Side-chain swaps in a minibinder against an Entamoeba EF-hand protein

The starting design is an 82-residue minibinder with three helices, set against an EF-hand calcium-binding domain containing protein from Entamoeba histolytica.

Starting design: MKSEEEIVEELLEVLEIRYGIVMYKLRARMKKLDDDDDDDDKKILKKVKKKVDKFYPSKVYAVSNGDDKNDPSYLFPLSLLQ

Target, possibly one domain of the protein: MIDTEQLITAVFNELDEEHTGYIDISEYYAGLCQFVPEASFDAAKALFKISDIQKNNRIDLKQFTELVHFYVKNQDDEDEYSILFKKCSSNGFVQIEQVHQMFIAINNKLTKERIDEVCKECHKEQEDKLNYQEYMSCASKVRYETHMEEYEE

Binder helix 1 lies against target Y29, C33 and the loop at P37 and E38, and reaches F41 and D42. Helix 2 runs across target F41, S26 and A30, pairing its lysines with the target's acidic E17, D24 and E27. Helix 3 rests on target I2, L7 and A10.

All structures and binding effects described here are computed, and none is measured in a laboratory. Each round makes swaps in the baseline, the best binder so far.

1. What does F76->P do in helix 3, where the phenylalanine rests on target L7? Prediction: The swap is neutral, and the baseline stands. Proline makes no lasting contact, and binder D41 loses its packing against target K45. The aromatic ring appears dispensable at this stage.

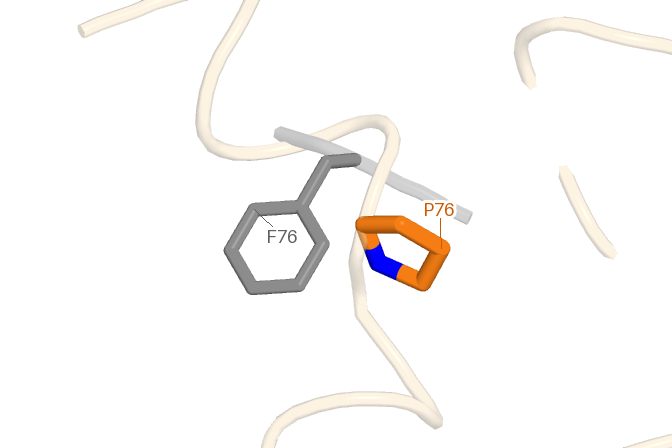
F76->P, with the old binder overlaid on the new pose, the old side chain gray and the new one orange; target residues, blue in close-ups, are too distant to appear here. Dashes in these pictures mark polar contacts in a single prediction; only those that persist from model to model count as bonds in the text.

2. How do L33->A in helix 1 and S73->L in helix 3 fare, when L33 has no stable target contact and S73 grazes target F35? Prediction: The pair is beneficial and enters the baseline. Neither new residue holds a contact. Elsewhere, binder K59 gains a salt bridge to target E14 and binder K47 meets target E27, although binder R29 nears the like charge of target K45. The benefit may be indirect, and neither swap can be credited alone.

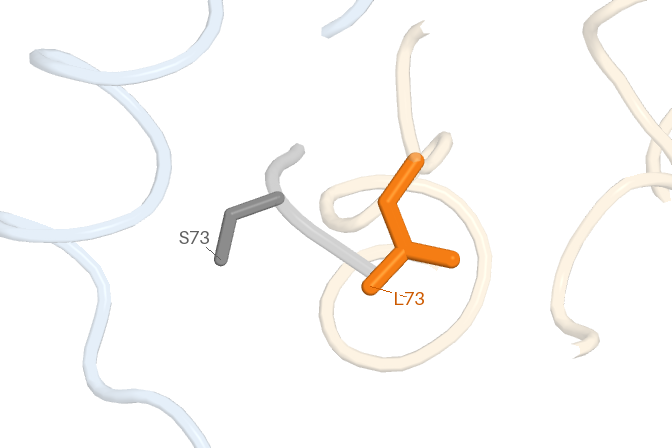
S73->L, with the old binder overlaid on the new pose and no target residue near enough to draw.

3. What follows from D40->I in helix 2 and L80->V in helix 3, where D40 brushes target N108 and L80 now lacks a regular partner? Prediction: The effect is neutral, so neither is kept. The binder shifts, but neither new side chain engages the target, suggesting that both positions are peripheral.

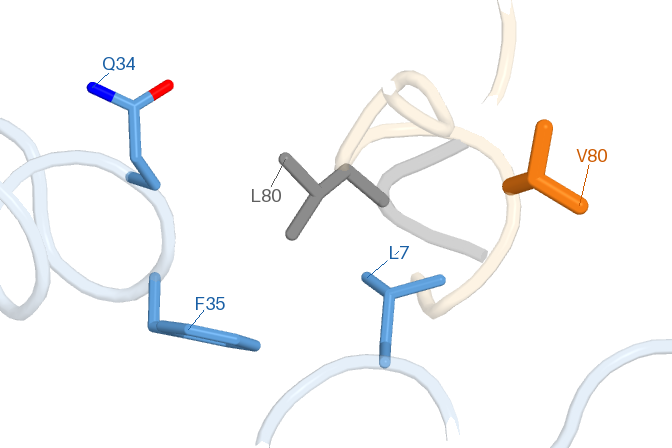
L80->V, shown with target L7, Q34 and F35.

4. What happens with L45->A and D53->I in helix 2, where L45 lies against target F41 and D53 has no lasting contact? Prediction: The pair is strongly deleterious and is dropped. A45 hardly reaches target F41, I53 finds no partner, and binder K59 loses its bridge to target E14. Lost hydrophobic packing is a plausible cause, though the second swap may contribute.

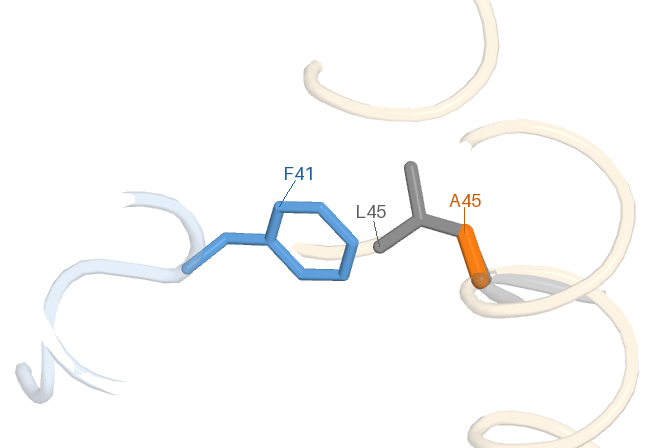
L45->A beside target F41.

5. What about R29->H in helix 1 with F76->L in helix 3? R29 lies on target F41 and bridges to target D42 near K45, while F76 contacts target L7. Prediction: Together they are deleterious, and the baseline holds. H29 keeps the packing without the salt bridge, and L76 only skims target I2. Histidine is shorter and mostly uncharged, which may suit this site less, but the two effects cannot be separated.

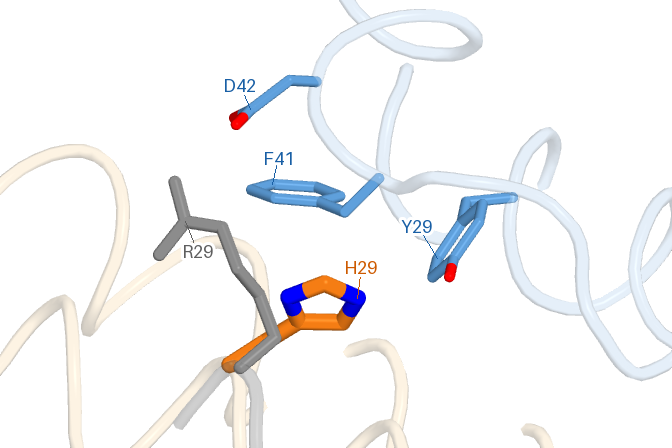
R29->H with target Y29, F41 and D42.

6. How does R29->K, at that same site by target F41 and D42, fare with D71->S, at a loop position without stable contacts? Prediction: This pair is deleterious and is set aside. K29 retains both packing and salt bridge, and S71 stays unengaged. The contacts do not explain the decline.

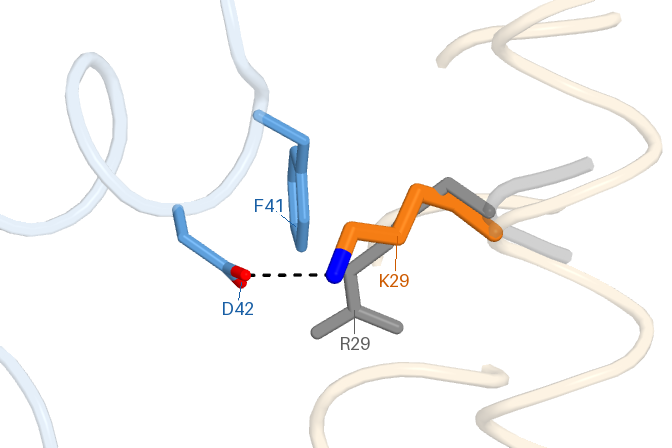
R29->K with target F41 and D42.

7. What do S79->K in helix 3 and Q82->E at the tail do, when S79 grazes target I2 and Q82 has no settled partner? Prediction: They are neutral and are not kept. Neither new charge finds a lasting target contact, which probably explains the indifference.

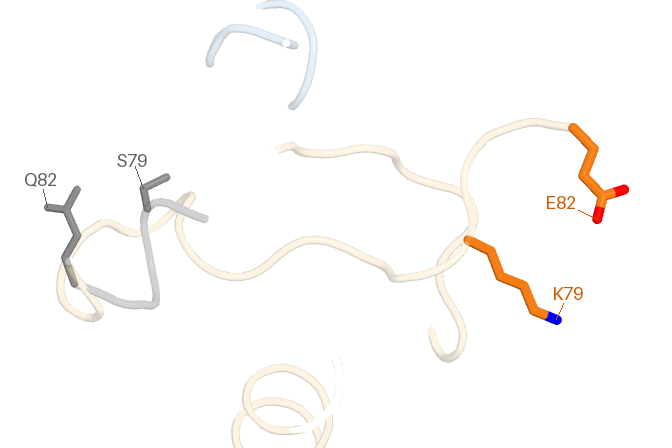
S79->K and Q82->E, with the old binder overlaid on the new pose and no target residue within drawing range.

8. What comes of V22->I in helix 1 and S58->K in helix 2, where V22 sits against target C33 and P37 and S58 is unengaged? Prediction: The combination is beneficial and becomes the baseline. I22 keeps both partners, while K58 has none. The pose moves, bringing binder K51 onto target L15 and parting binder K59 from target E14. Isoleucine may fill the nonpolar patch better, but its contribution is not isolated.

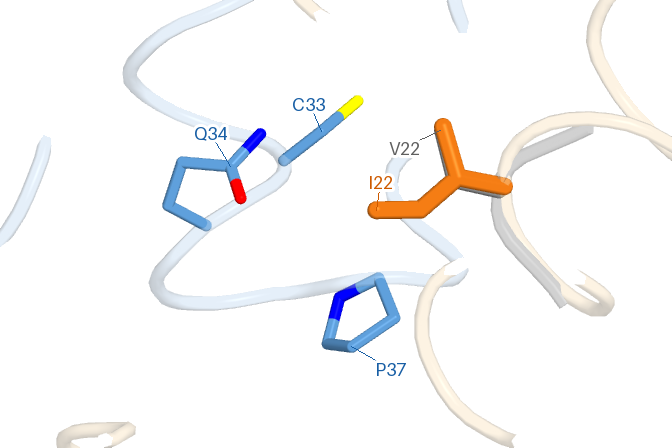
V22->I with target C33, Q34 and P37.

9. What is the effect of K25->N in helix 1 with V48->A in helix 2? K25 lies against target E38 and A39 and hydrogen-bonds to target Y29 and the backbone of P37 and A39. V48 covers target S26, Y29 and A30. Prediction: The result is neutral, leaving the baseline unchanged. N25 only brushes target P37 and E38, and A48 keeps just target S26. The lost contacts seem to matter little.

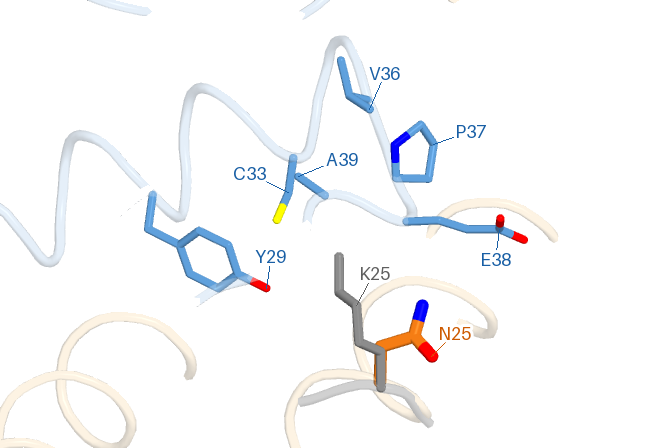
K25->N with target Y29, C33 and V36 through A39.

10. What does K59->L do in helix 2, where the lysine currently has no stable partner? Prediction: The swap is beneficial and is carried forward. L59 merely grazes target Q34, but the binder resettles: its K58 bridges to target E14, its P72 meets target A10, and its L73 meets target E14. Packing against target L15 and a hydrogen bond from binder Y56 to target Q34 are lost. The gain probably comes through this new seating.

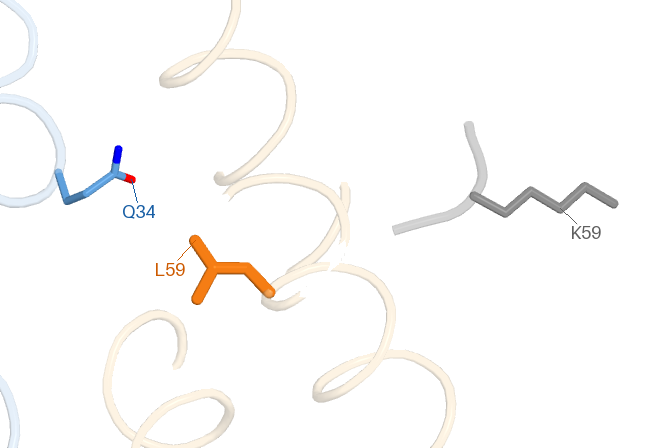
K59->L near target Q34, with the old binder overlaid on the new pose.

11. How does I22->Y fare in helix 1, where isoleucine contacts target C33 and P37? Prediction: Tyrosine is deleterious, so isoleucine stays. Y22 reaches target Y29 and keeps C33, but both it and binder I21 lose target P37. The ring may be too bulky to let the helix lie against the target loop.

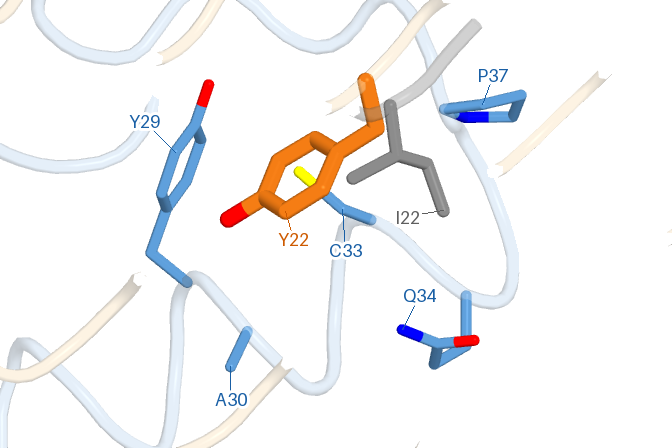
I22->Y with target Y29, A30, C33, Q34 and P37.

12. What if R29->K, by target F41 and D42, joins V48->A, over target S26, Y29 and A30? Prediction: The pair is neutral and is not adopted. K29 keeps the packing and salt bridge, A48 holds only target S26, and binder L26 gains target Y29. Lysine is tolerated here, so the decline in round 6 may reflect its companion swap or the earlier baseline.

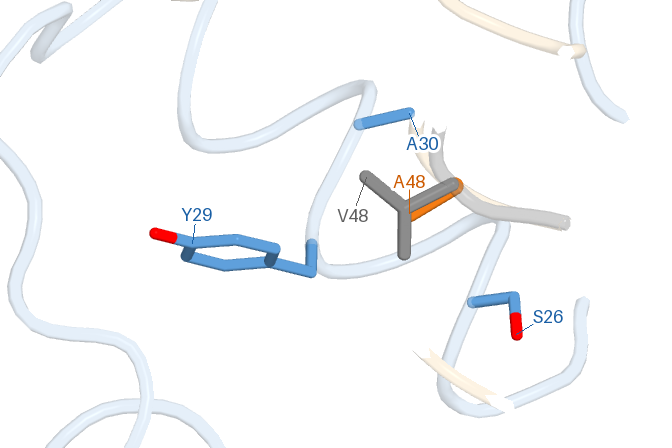
V48->A with target S26, Y29 and A30.

13. What does L73->Q change in helix 3, where leucine leans on target E14? Prediction: It is neutral, and leucine remains. Glutamine hydrogen-bonds to the same glutamate, apparently an even trade for the packing.

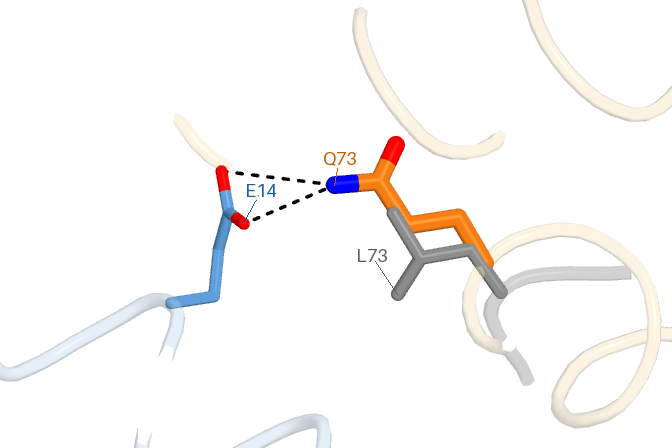
L73->Q beside target E14.

14. What follows from K47->R in helix 2, where lysine pairs with target D24 and touches target S26? Prediction: The outcome is neutral, and lysine stays. Arginine preserves both contacts and adds a bridge to target E27. An extra ion pair may yield little once the cost of shedding water is paid.

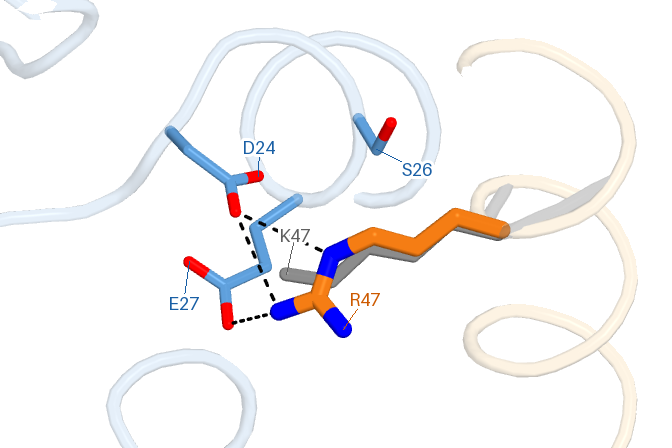
K47->R with target D24, S26 and E27.

15. How about L59->M in helix 2, where leucine skims target Q34? Prediction: Methionine is neutral and is not retained. It makes the same light contact, while target E14 trades packing with binder L73 for packing with binder K58. Either nonpolar side chain seems to serve.

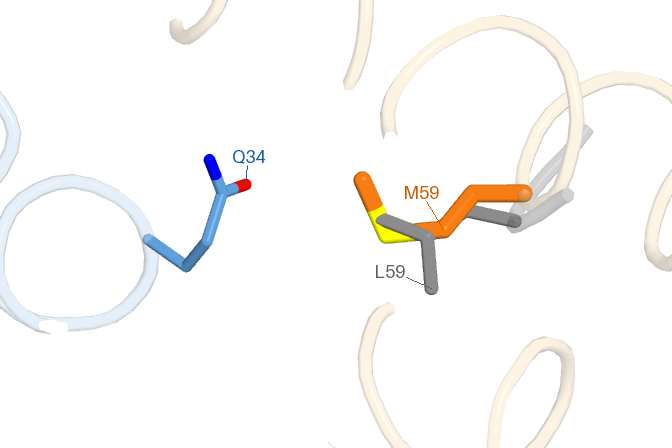
L59->M beside target Q34.

16. What does V48->S do in helix 2, where valine spans target S26, Y29 and A30? Prediction: The swap is neutral, so the baseline keeps valine. Serine touches target S26 and hydrogen-bonds to its backbone. Binder L26 and L45 take up target Y29, perhaps compensating for the smaller side chain.

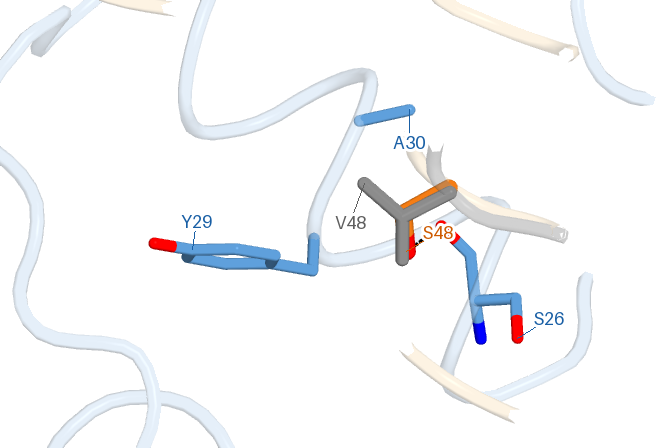
V48->S with target S26, Y29 and A30.

17. What results from V48->M, over the same target patch, with L59->N, where leucine brushes target Q34? Prediction: The pair is strongly deleterious and is discarded. M48 adds target C33 to valine's partners, N59 has no lasting contact, and the pose shifts, with binder L73 leaving target E14. Crowding at binder position 48, loss of the nonpolar residue at 59, or both could be responsible.

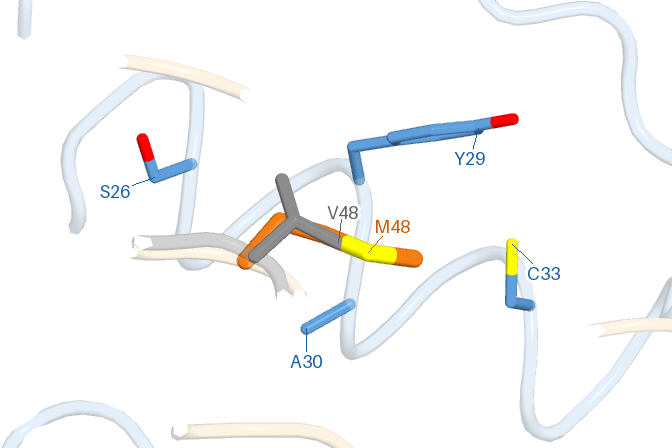
V48->M with target S26, Y29, A30 and C33.

18. How does K25->H fare in helix 1, where lysine now rests on target E38? Prediction: It is neutral and is left out. Histidine keeps that contact, while binder R29 exchanges its bridge to target D42 for hydrogen bonds to the backbone of target E38 and A39. That salt bridge thus appears replaceable.

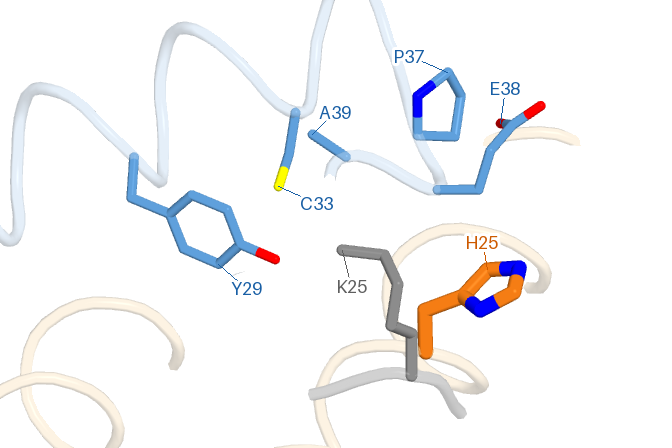
K25->H with target Y29, C33, P37, E38 and A39.

19. What does K58->R do in helix 2, where lysine pairs with target E14? Prediction: The change is neutral, and the baseline stands. Arginine keeps the bridge and adds packing there. Helix 3 gains contacts with target Q6 and V11 while binder F76 loses target Q34 and F35, changes that may cancel.

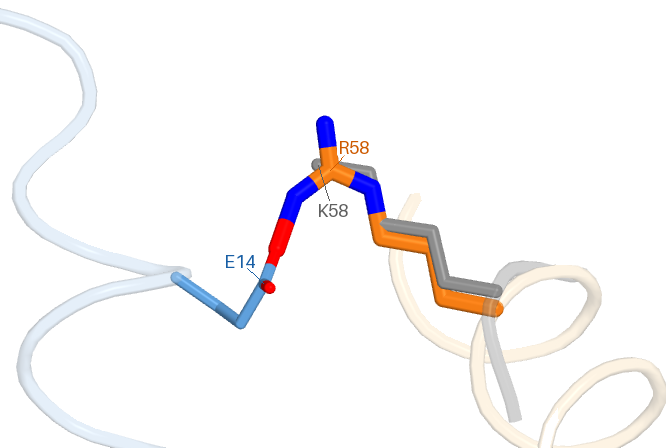
K58->R beside target E14.

The best design carries V22->I, L33->A, S58->K, K59->L and S73->L. It is predicted to be far better than the starting design, and its interface is modelled with confidence.

Final design: MKSEEEIVEELLEVLEIRYGIIMYKLRARMKKADDDDDDDDKKILKKVKKKVDKFYPKLVYAVSNGDDKNDPLYLFPLSLLQ

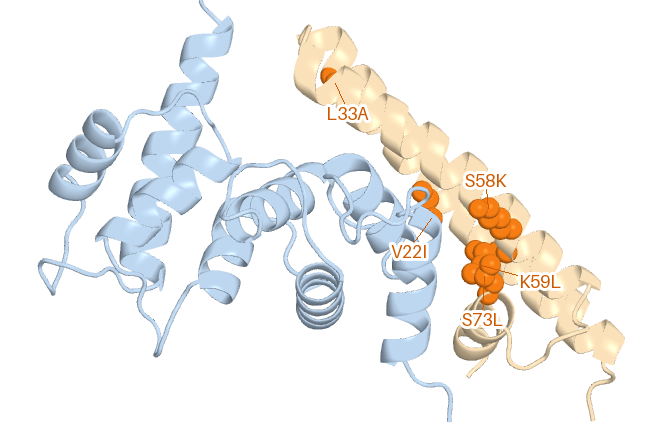
The whole final complex, with the target pale blue, the binder pale orange and side chains that differ from the start as orange spheres.

The predictions favor a binder with a closely fitted nonpolar center: I21 and I22 against target P37, I44 and L45 against target F41, and V48 and V52 over target A30. Binder position 22 suits a branched aliphatic residue, and 48 accepts valine, alanine or serine. Leucine or methionine suits binder position 59, despite little direct contact.

Around this center, the favored design sets positive side chains against the target's acids: binder K47, K51 and K54 face target D24, E27 and E17, binder K58 faces target E14, and binder R29 faces target D42. Arginine at 47 or 58 brings no predicted gain, and binder position 25 and several helix 3 sites tolerate change.

The predictions disfavor tyrosine at binder position 22. On the less certain evidence of paired swaps, they also argue against shrinking binder L45, enlarging V48, or placing histidine at 29 or asparagine at 59.